Fitting a minibinder to a pyridoxamine 5'-phosphate oxidase N-terminal domain

How can a small protein grip a surface where greasy side chains lie among charged and polar ones? That is the problem at this largely β-strand site on a pyridoxamine 5'-phosphate oxidase N-terminal domain-containing protein from Actinomycetota. A binder must cover nonpolar patches without leaving buried polar groups unpaired. All structures and binding effects here come from computation, not from experiment.

Target: MWIIVDGGQVVFNTGRDTPKGRALARDSRVVICVDDPHPPYSFVQVQGVASLTDDSPELLDIATRIARRYMGAERAEEFGRRNAVPGELVVRVRPTKVIAGFDISG

Starting binder, 73 residues: SEMKELLEEALEDLENFDGDDYPYADSDEDDSPEFQLAAWFLEEFPEGAVRAAPSGSKEEIIAHYKKLLKIVD

A model of the two together, with the target as the first chain:
Amino acid sequence: MWIIVDGGQVVFNTGRDTPKGRALARDSRVVICVDDPHPPYSFVQVQGVASLTDDSPELLDIATRIARRYMGAERAEEFGRRNAVPGELVVRVRPTKVIAGFDISG
Amino acid sequence: SEMKELLEEALEDLENFDGDDYPYADSDEDDSPEFQLAAWFLEEFPEGAVRAAPSGSKEEIIAHYKKLLKIVD
């Protein structure tokens, strides 16, 4: 899953009619886990509260910014438009608890 | 150790999470120093960290944390 941070929130998009979209619509509690699977290993775990928005201009902006992070600036608009399709929601997670460890084996 | 305690807390919180749940491995930004360091880390390794954890399952993340617990020994 691809993410960015915006205004102190973890932001991603997901389809309304997916297991993830349906689960977040029922229960806004979410845990986000990030790790580096290579030595010296690091991890981050974020607990938070999700809010979902169905707003086409925001979706395009967020999908383009996410694509910039993962595919680079030259491809950001192409992938942003590809991913900002009807039925996609913007998910904003406000963190309530963070656990992180860095350089675990170092 | 402090790292072991952090991993045990993360594992316990994840195992006890009863949401409808897709615990996802993505983190970025908050006002806390720990979250800011995590956000900086994610900029360094966005593809490996993000994709590996969230697409699998809660069980895969739990298994990974248990692996890390053996390493910090």

Each design edits the baseline, the best binder so far. Edited residues belong to the binder, and the residues they contact belong to the target.

1. Is S27P+E47D+H64N a neutral change for binding? Loop residues Ser27 and Glu47 have no lasting contacts, while His64, in helix 3, hydrogen-bonds to the target's Asp35. Prediction: No, it's detrimental, and the baseline stays. The design has no reliable placement. The shorter asparagine may miss Asp35, or proline may constrain the loop.

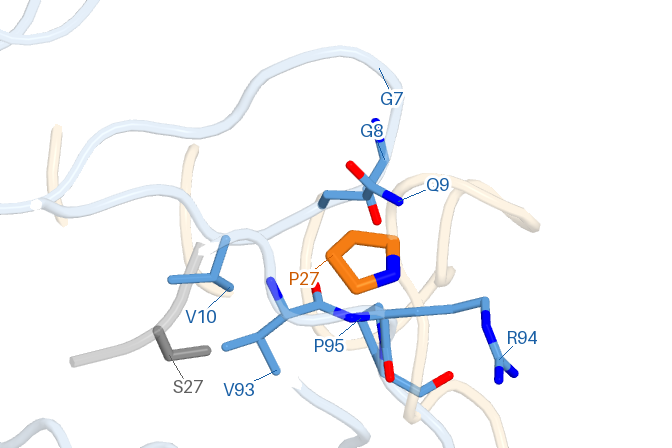
S27P overlaid on the baseline pose near target Gly8, Arg94 and Pro95, with old side chains gray, new ones orange and target residues blue. Dashes in these pictures mark polar contacts in a single prediction; a bond that most other predictions lack is treated as absent in the text.

2. Does the D13S+F17V+P46W variant lose affinity? In helix 1, Asp13 pairs with the target's Lys97 and Gln47, and Phe17 covers Arg29, Val30 and Val31. Loop residue Pro46 meets Arg69 and Tyr70. Prediction: Yes, affinity is lost. The binding mode is uncertain, but removing a salt bridge's charge and a broad aromatic ring could explain it.

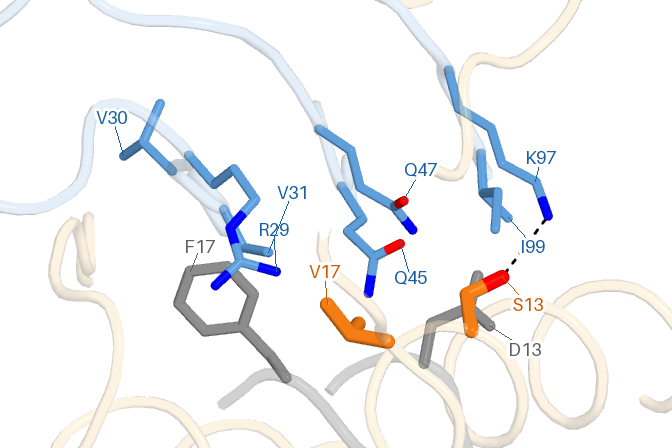
D13S and F17V with target Arg29, Val31, Gln47 and Lys97.

3. Would you say D20V+D30N+F35V pushes affinity up or down? In the loop, Asp20 has no stable partner and Asp30 grazes the target's Gly8 and Pro95. Phe35, in helix 2, rests on Pro95 and Val98. Prediction: Neither, it seems, so the baseline stays. The binder shifts, and Val20 meets the target's Ala23 and Leu24 and forms backbone hydrogen bonds with Arg29 and Val31. Asn30 and Val35 hold no contacts, so gains and losses may cancel.

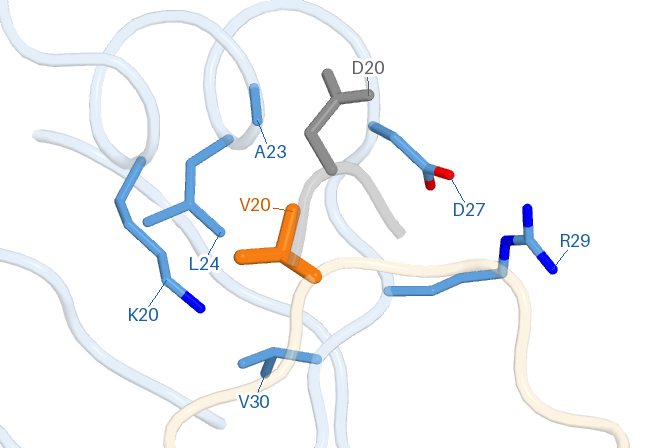
D20V near target Ala23, Leu24 and Arg29, with the old binder overlaid on the new pose.

4. Any binding benefit from L14M+A25K+R51D? Leu14, in helix 1, only brushes the target's Val31 and Gln45. Ala25 in the loop and Arg51 in the strand have no regular partners. Prediction: No benefit, no harm, and the edits are dropped. These positions may contribute little, though an uncertain pose makes that tentative.

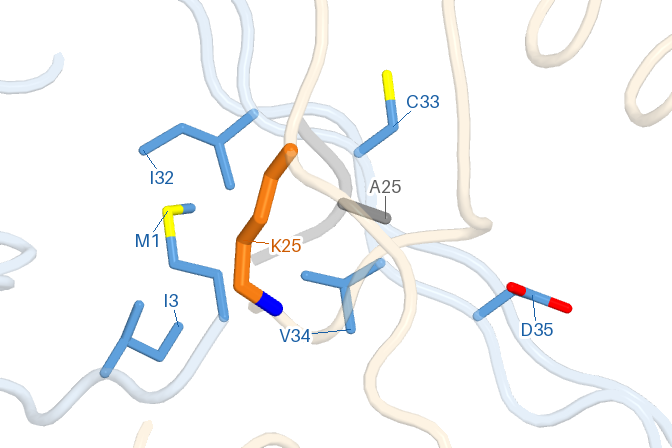
A25K with target Met1, Ile3 and Cys33.

5. Does E9K+Y65V+L68Q leave binding unchanged? Glu9, in helix 1, forms a salt bridge with the target's Lys97 and touches Ile99. In helix 3, Tyr65 lies on Phe43 and hydrogen-bonds to Gln45, while Leu68 meets Tyr41. Prediction: No, binding suffers. No dependable pose emerges. Lys9 might repel the target's Lys97, and the other edits probably uncover aromatic surface.

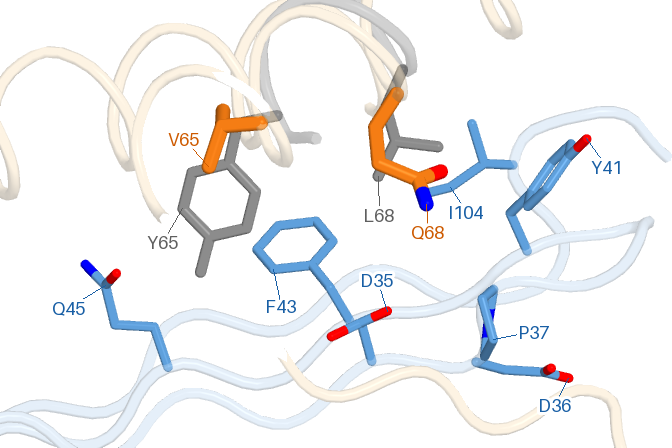
Y65V and L68Q overlaid on the baseline pose near target Tyr41, Phe43 and Gln45.

6. Is affinity lost with L14N+D26Q+F35G? Leu14 skims the target's Val31 and Gln45, loop residue Asp26 has no fixed partner, and Phe35 covers Pro95 and Val98. Prediction: Yes, it drops, and the placement is unclear. Design 3 tolerates valine at 35, so losing the ring may not be enough to explain this. Glycine could additionally loosen helix 2.

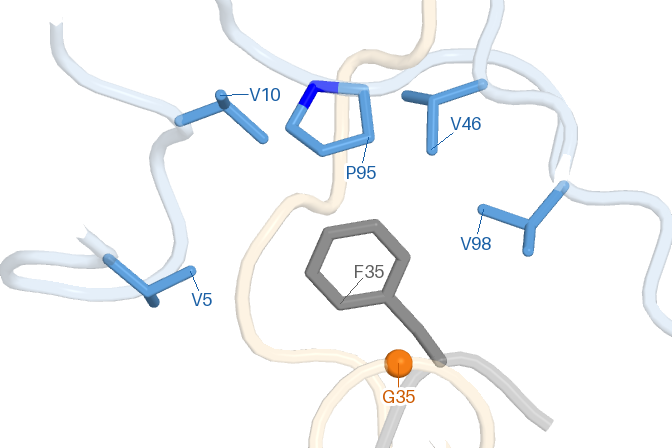
F35G overlaid on the baseline pose near target Val5, Pro95 and Val98.

7. Which way does L7Y+F35I+L68Y move affinity? Leu7, in helix 1, touches the target's Phe43, Phe35 sits on Pro95 and Val98, and Leu68 meets Tyr41. Prediction: Down. With no trustworthy pose the cause is open, but tyrosines may be too bulky or polar for the spaces the leucines fill.

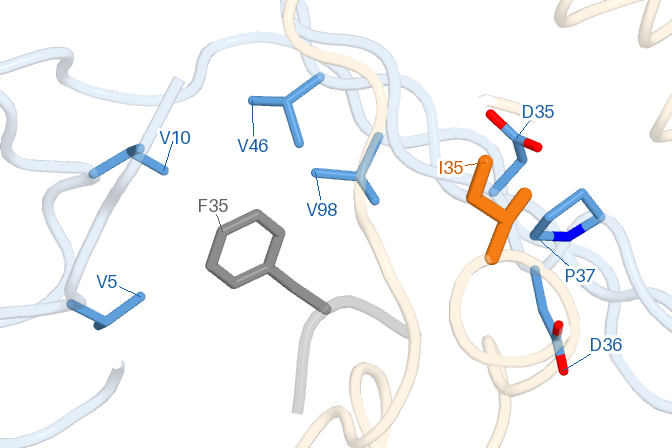
F35I overlaid on the baseline pose near target Val5, Val10 and Val98.

8. Is anything gained from A10Q+D26L+A49N? Ala10, in helix 1, nestles against the target's Phe43 and Ile99, and its backbone hydrogen-bonds to Gln45. Asp26 is unengaged, and strand residue Ala49 lightly touches Val34 and Asp35. Prediction: Nothing. The set is a liability. The pose is unresolved, but either alanine may occupy a gap too tight for an amide side chain.

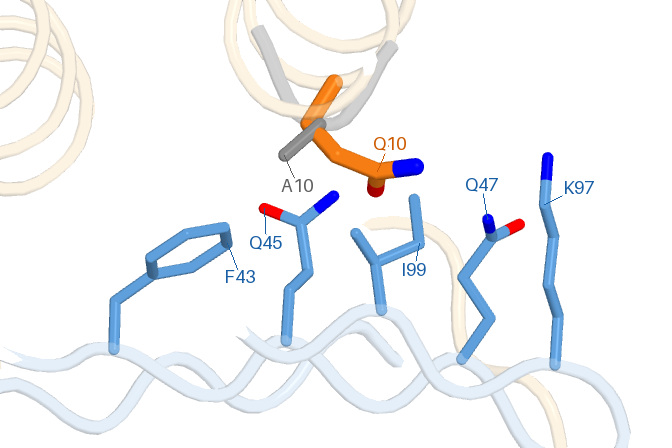
A10Q overlaid on the baseline pose near target Phe43, Gln45 and Ile99.

9. Is L6W+A10D+D13N neutral for binding? Along helix 1, Leu6 touches the target's Ile99, Ala10 fits against Phe43 and Ile99, and Asp13 pairs with Lys97 and Gln47. Prediction: No, it's harmful, and the binder finds no clear position. Designs 2 and 8 also fare worse on replacing Asp13 or Ala10, suggesting that charge matters at 13 and small size at 10, though neither is tested alone.

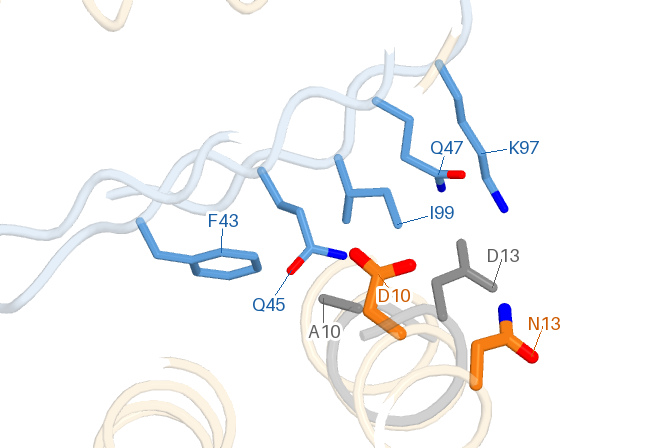
A10D and D13N overlaid on the baseline pose near target Phe43, Lys97 and Ile99.

10. Does A49E+R51S+Y65A cost affinity? Ala49 grazes the target's Val34 and Asp35, Arg51 lacks a consistent partner, and Tyr65 engages Phe43 and Gln45. Prediction: Yes, affinity falls. The pose is doubtful, but Glu49 might repel the target's Asp35, and Ala65, like valine earlier, offers neither ring nor hydroxyl.

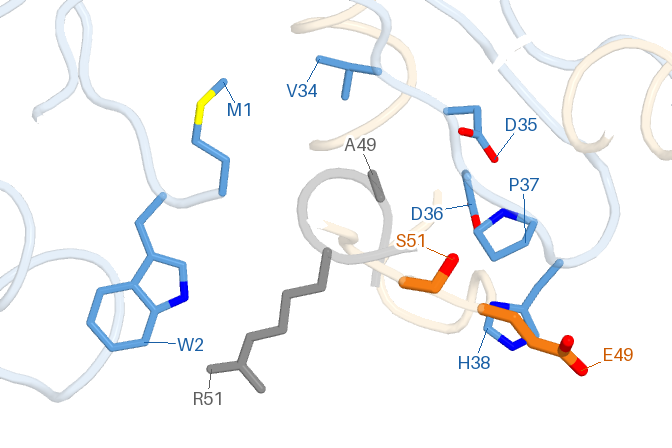
A49E and R51S overlaid on the baseline pose near target Val34, Asp35 and Asp36.

11. In your view, does L14D+E29Q+V50I raise or lower affinity? Leu14 lies at the fringe of the target's Val31 and Gln45, and loop residue Glu29 just reaches Pro95. Val50, in the strand, contacts Met1 and Ile3. Prediction: It lowers it, with no convincing pose. Asparagine and aspartate at 14 both appear in weaker designs while methionine does not, hinting at a nonpolar preference.

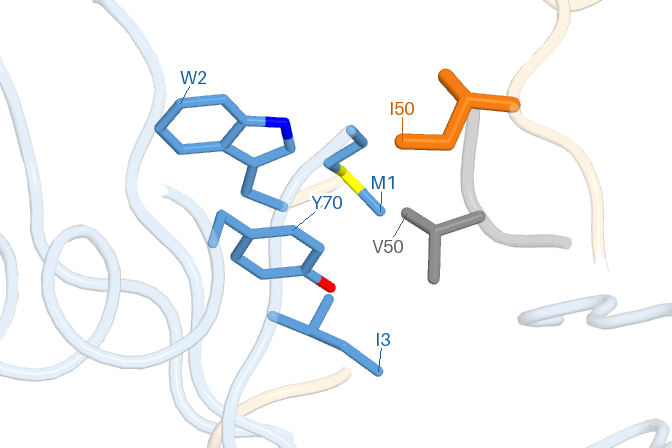
V50I overlaid on the baseline pose near target Met1, Ile3 and Tyr70.

12. Any benefit from Y22F+D30E+A52I? In the loop, Tyr22 brushes the target's Lys20 and Val31, and Asp30 skims Gly8 and Pro95. Strand residue Ala52 has no lasting contact. Prediction: Yes, a benefit, and this becomes the baseline. Phe22 meets the target's Gln47, Glu30 settles on Gly8 and Pro95, and Ile52 reaches Met1, Phe12 and Ile32. Filling that hydrophobic patch is a plausible reason, though the edits share the credit.

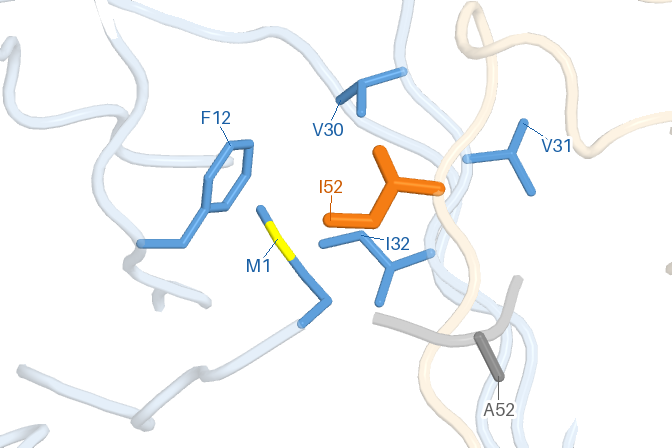
A52I near target Met1, Phe12 and Ile32, with the old binder overlaid on the new pose.

13. Is M3L+F41Y+F45A a neutral change? Met3, in helix 1, contacts the target's Phe43, Gly101 and Ile104. Phe41, in helix 2, lies among Val34, Asp35, Ser42, Val44 and Phe102, and loop residue Phe45 covers Asp36. Prediction: Yes, neutral, so the baseline stays. Leu3 touches the target's Tyr41, Phe43 and Gly101, and the binder's Tyr41 hydrogen-bonds to Ser42. Ala45 loses Asp36, perhaps offsetting those bonds.

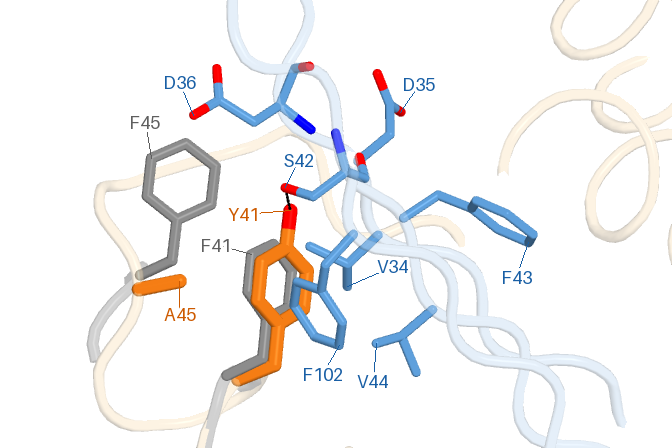
F41Y and F45A with target Asp36, Ser42 and Phe102.

14. Does the Y24T+D28V+A39I variant lose affinity? In the loop, Tyr24 rests on the target's Arg29 and Val49, and Asp28 hardly reaches Arg94. Ala39, in helix 2, touches Val5. Prediction: No, it gains affinity and becomes the baseline. Thr24 and Ile39 keep the same partners, while Val28 lies against the target's Pro95, Thr96 and Lys97. Added nonpolar packing may help, although the binder's Glu29 and Glu30 lose contacts.

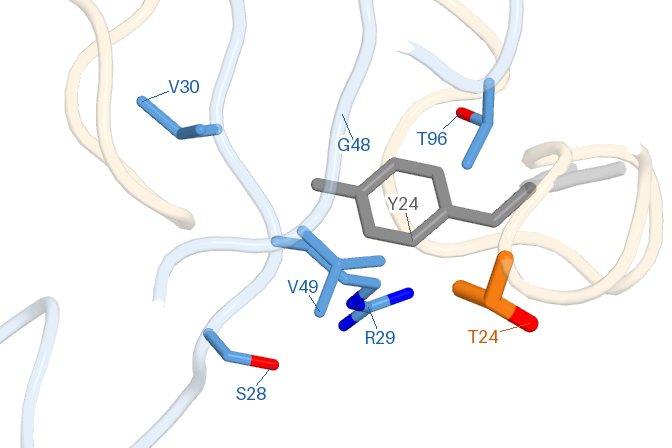
Y24T with target Arg29 and Val49.

15. Do you expect E2L+V28D+P46D to push affinity up or down? Glu2, in helix 1, has no regular partner, Val28 contacts the target's Pro95, Thr96 and Lys97, and Pro46 meets Arg69. Prediction: Neither direction, and the baseline stands. Leu2 and Asp28 hold no contacts, while Asp46 stays on Arg69. Val28's packing therefore seems dispensable, unless other changes compensate.

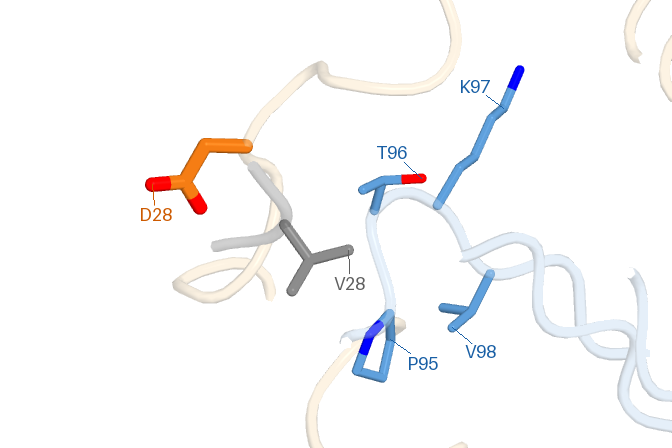
V28D with target Pro95, Thr96 and Lys97.

16. Any binding benefit from M3L+L6K+F41Y? Met3 now touches the target's Phe43, Gly101 and Phe102, and Leu6 touches Phe43. Phe41 sits among Val34, Asp35, Ser42, Val44 and Phe102. Prediction: Yes, and all three edits are kept. Leu3 adds the target's Tyr41 and Asp103, and Lys6 extends across Ile99, Ala100 and Gly101. The binder's Tyr41 hydrogen-bonds to Ser42 and the Asp36 backbone, probably satisfying polar groups that phenylalanine cannot. Design 13 shares two edits yet is neutral, so Lys6, the retained Phe45 or the newer baseline could make the difference.

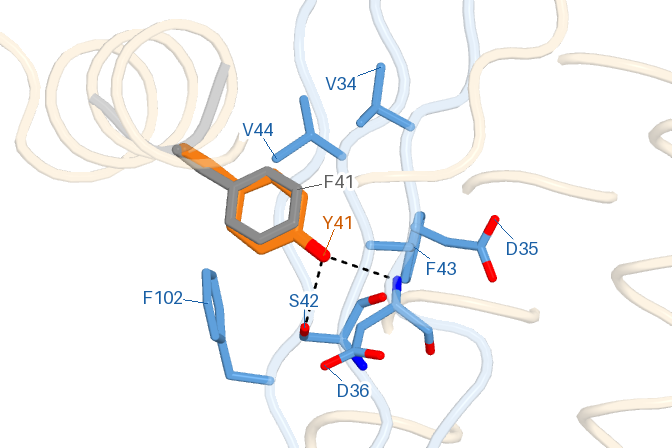
F41Y with target Asp36, Ser42, Val44 and Phe102.

Design 16 is the best overall, with a confidently modelled interface and far better predicted binding than the start. It carries M3L+L6K+Y22F+Y24T+D28V+D30E+A39I+F41Y+A52I.

Final binder: SELKEKLEEALEDLENFDGDDFPTADSVEEDSPEFQLAIWYLEEFPEGAVRIAPSGSKEEIIAHYKKLLKIVD

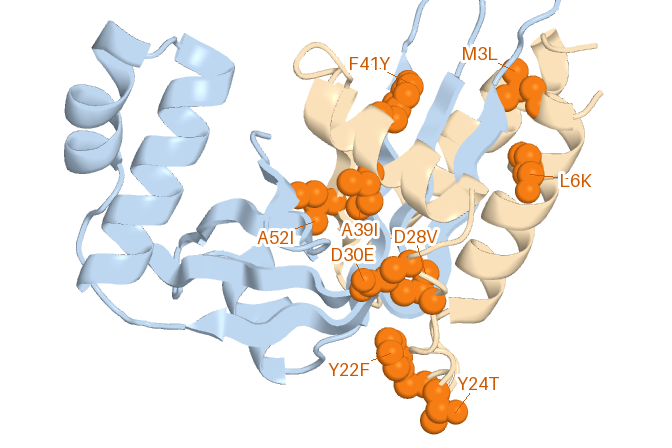
The final complex, with the target pale blue, the binder pale orange and side chains that differ from the start as orange spheres.

What does this target want? Since the edits come in groups, single-position preferences remain inferences. The predictions favor covering the target's Phe43 with the binder's Leu3, Leu7, a small Ala10 and an aromatic Tyr65, with the long chain of Lys6 alongside. They favor acids at binder positions 9 and 13 facing the target's Lys97, Phe17 over Val31, His64 beside Asp35, and leucine at 68 against the target's Tyr41.

In helix 2, they favor a tyrosine at 41 that both packs and hydrogen-bonds, and isoleucine at 39 against the target's Val5. The binder's strand pairs through its backbone with the target's Val31, Cys33 and Asp35, and appears to suit a small residue at 49 and a branched hydrophobic one at 52.

The predictions argue against larger polar side chains at binder positions 10 and 49, polar ones at 14, removing the acids at 9 and 13, and shrinking Phe17 or Tyr65.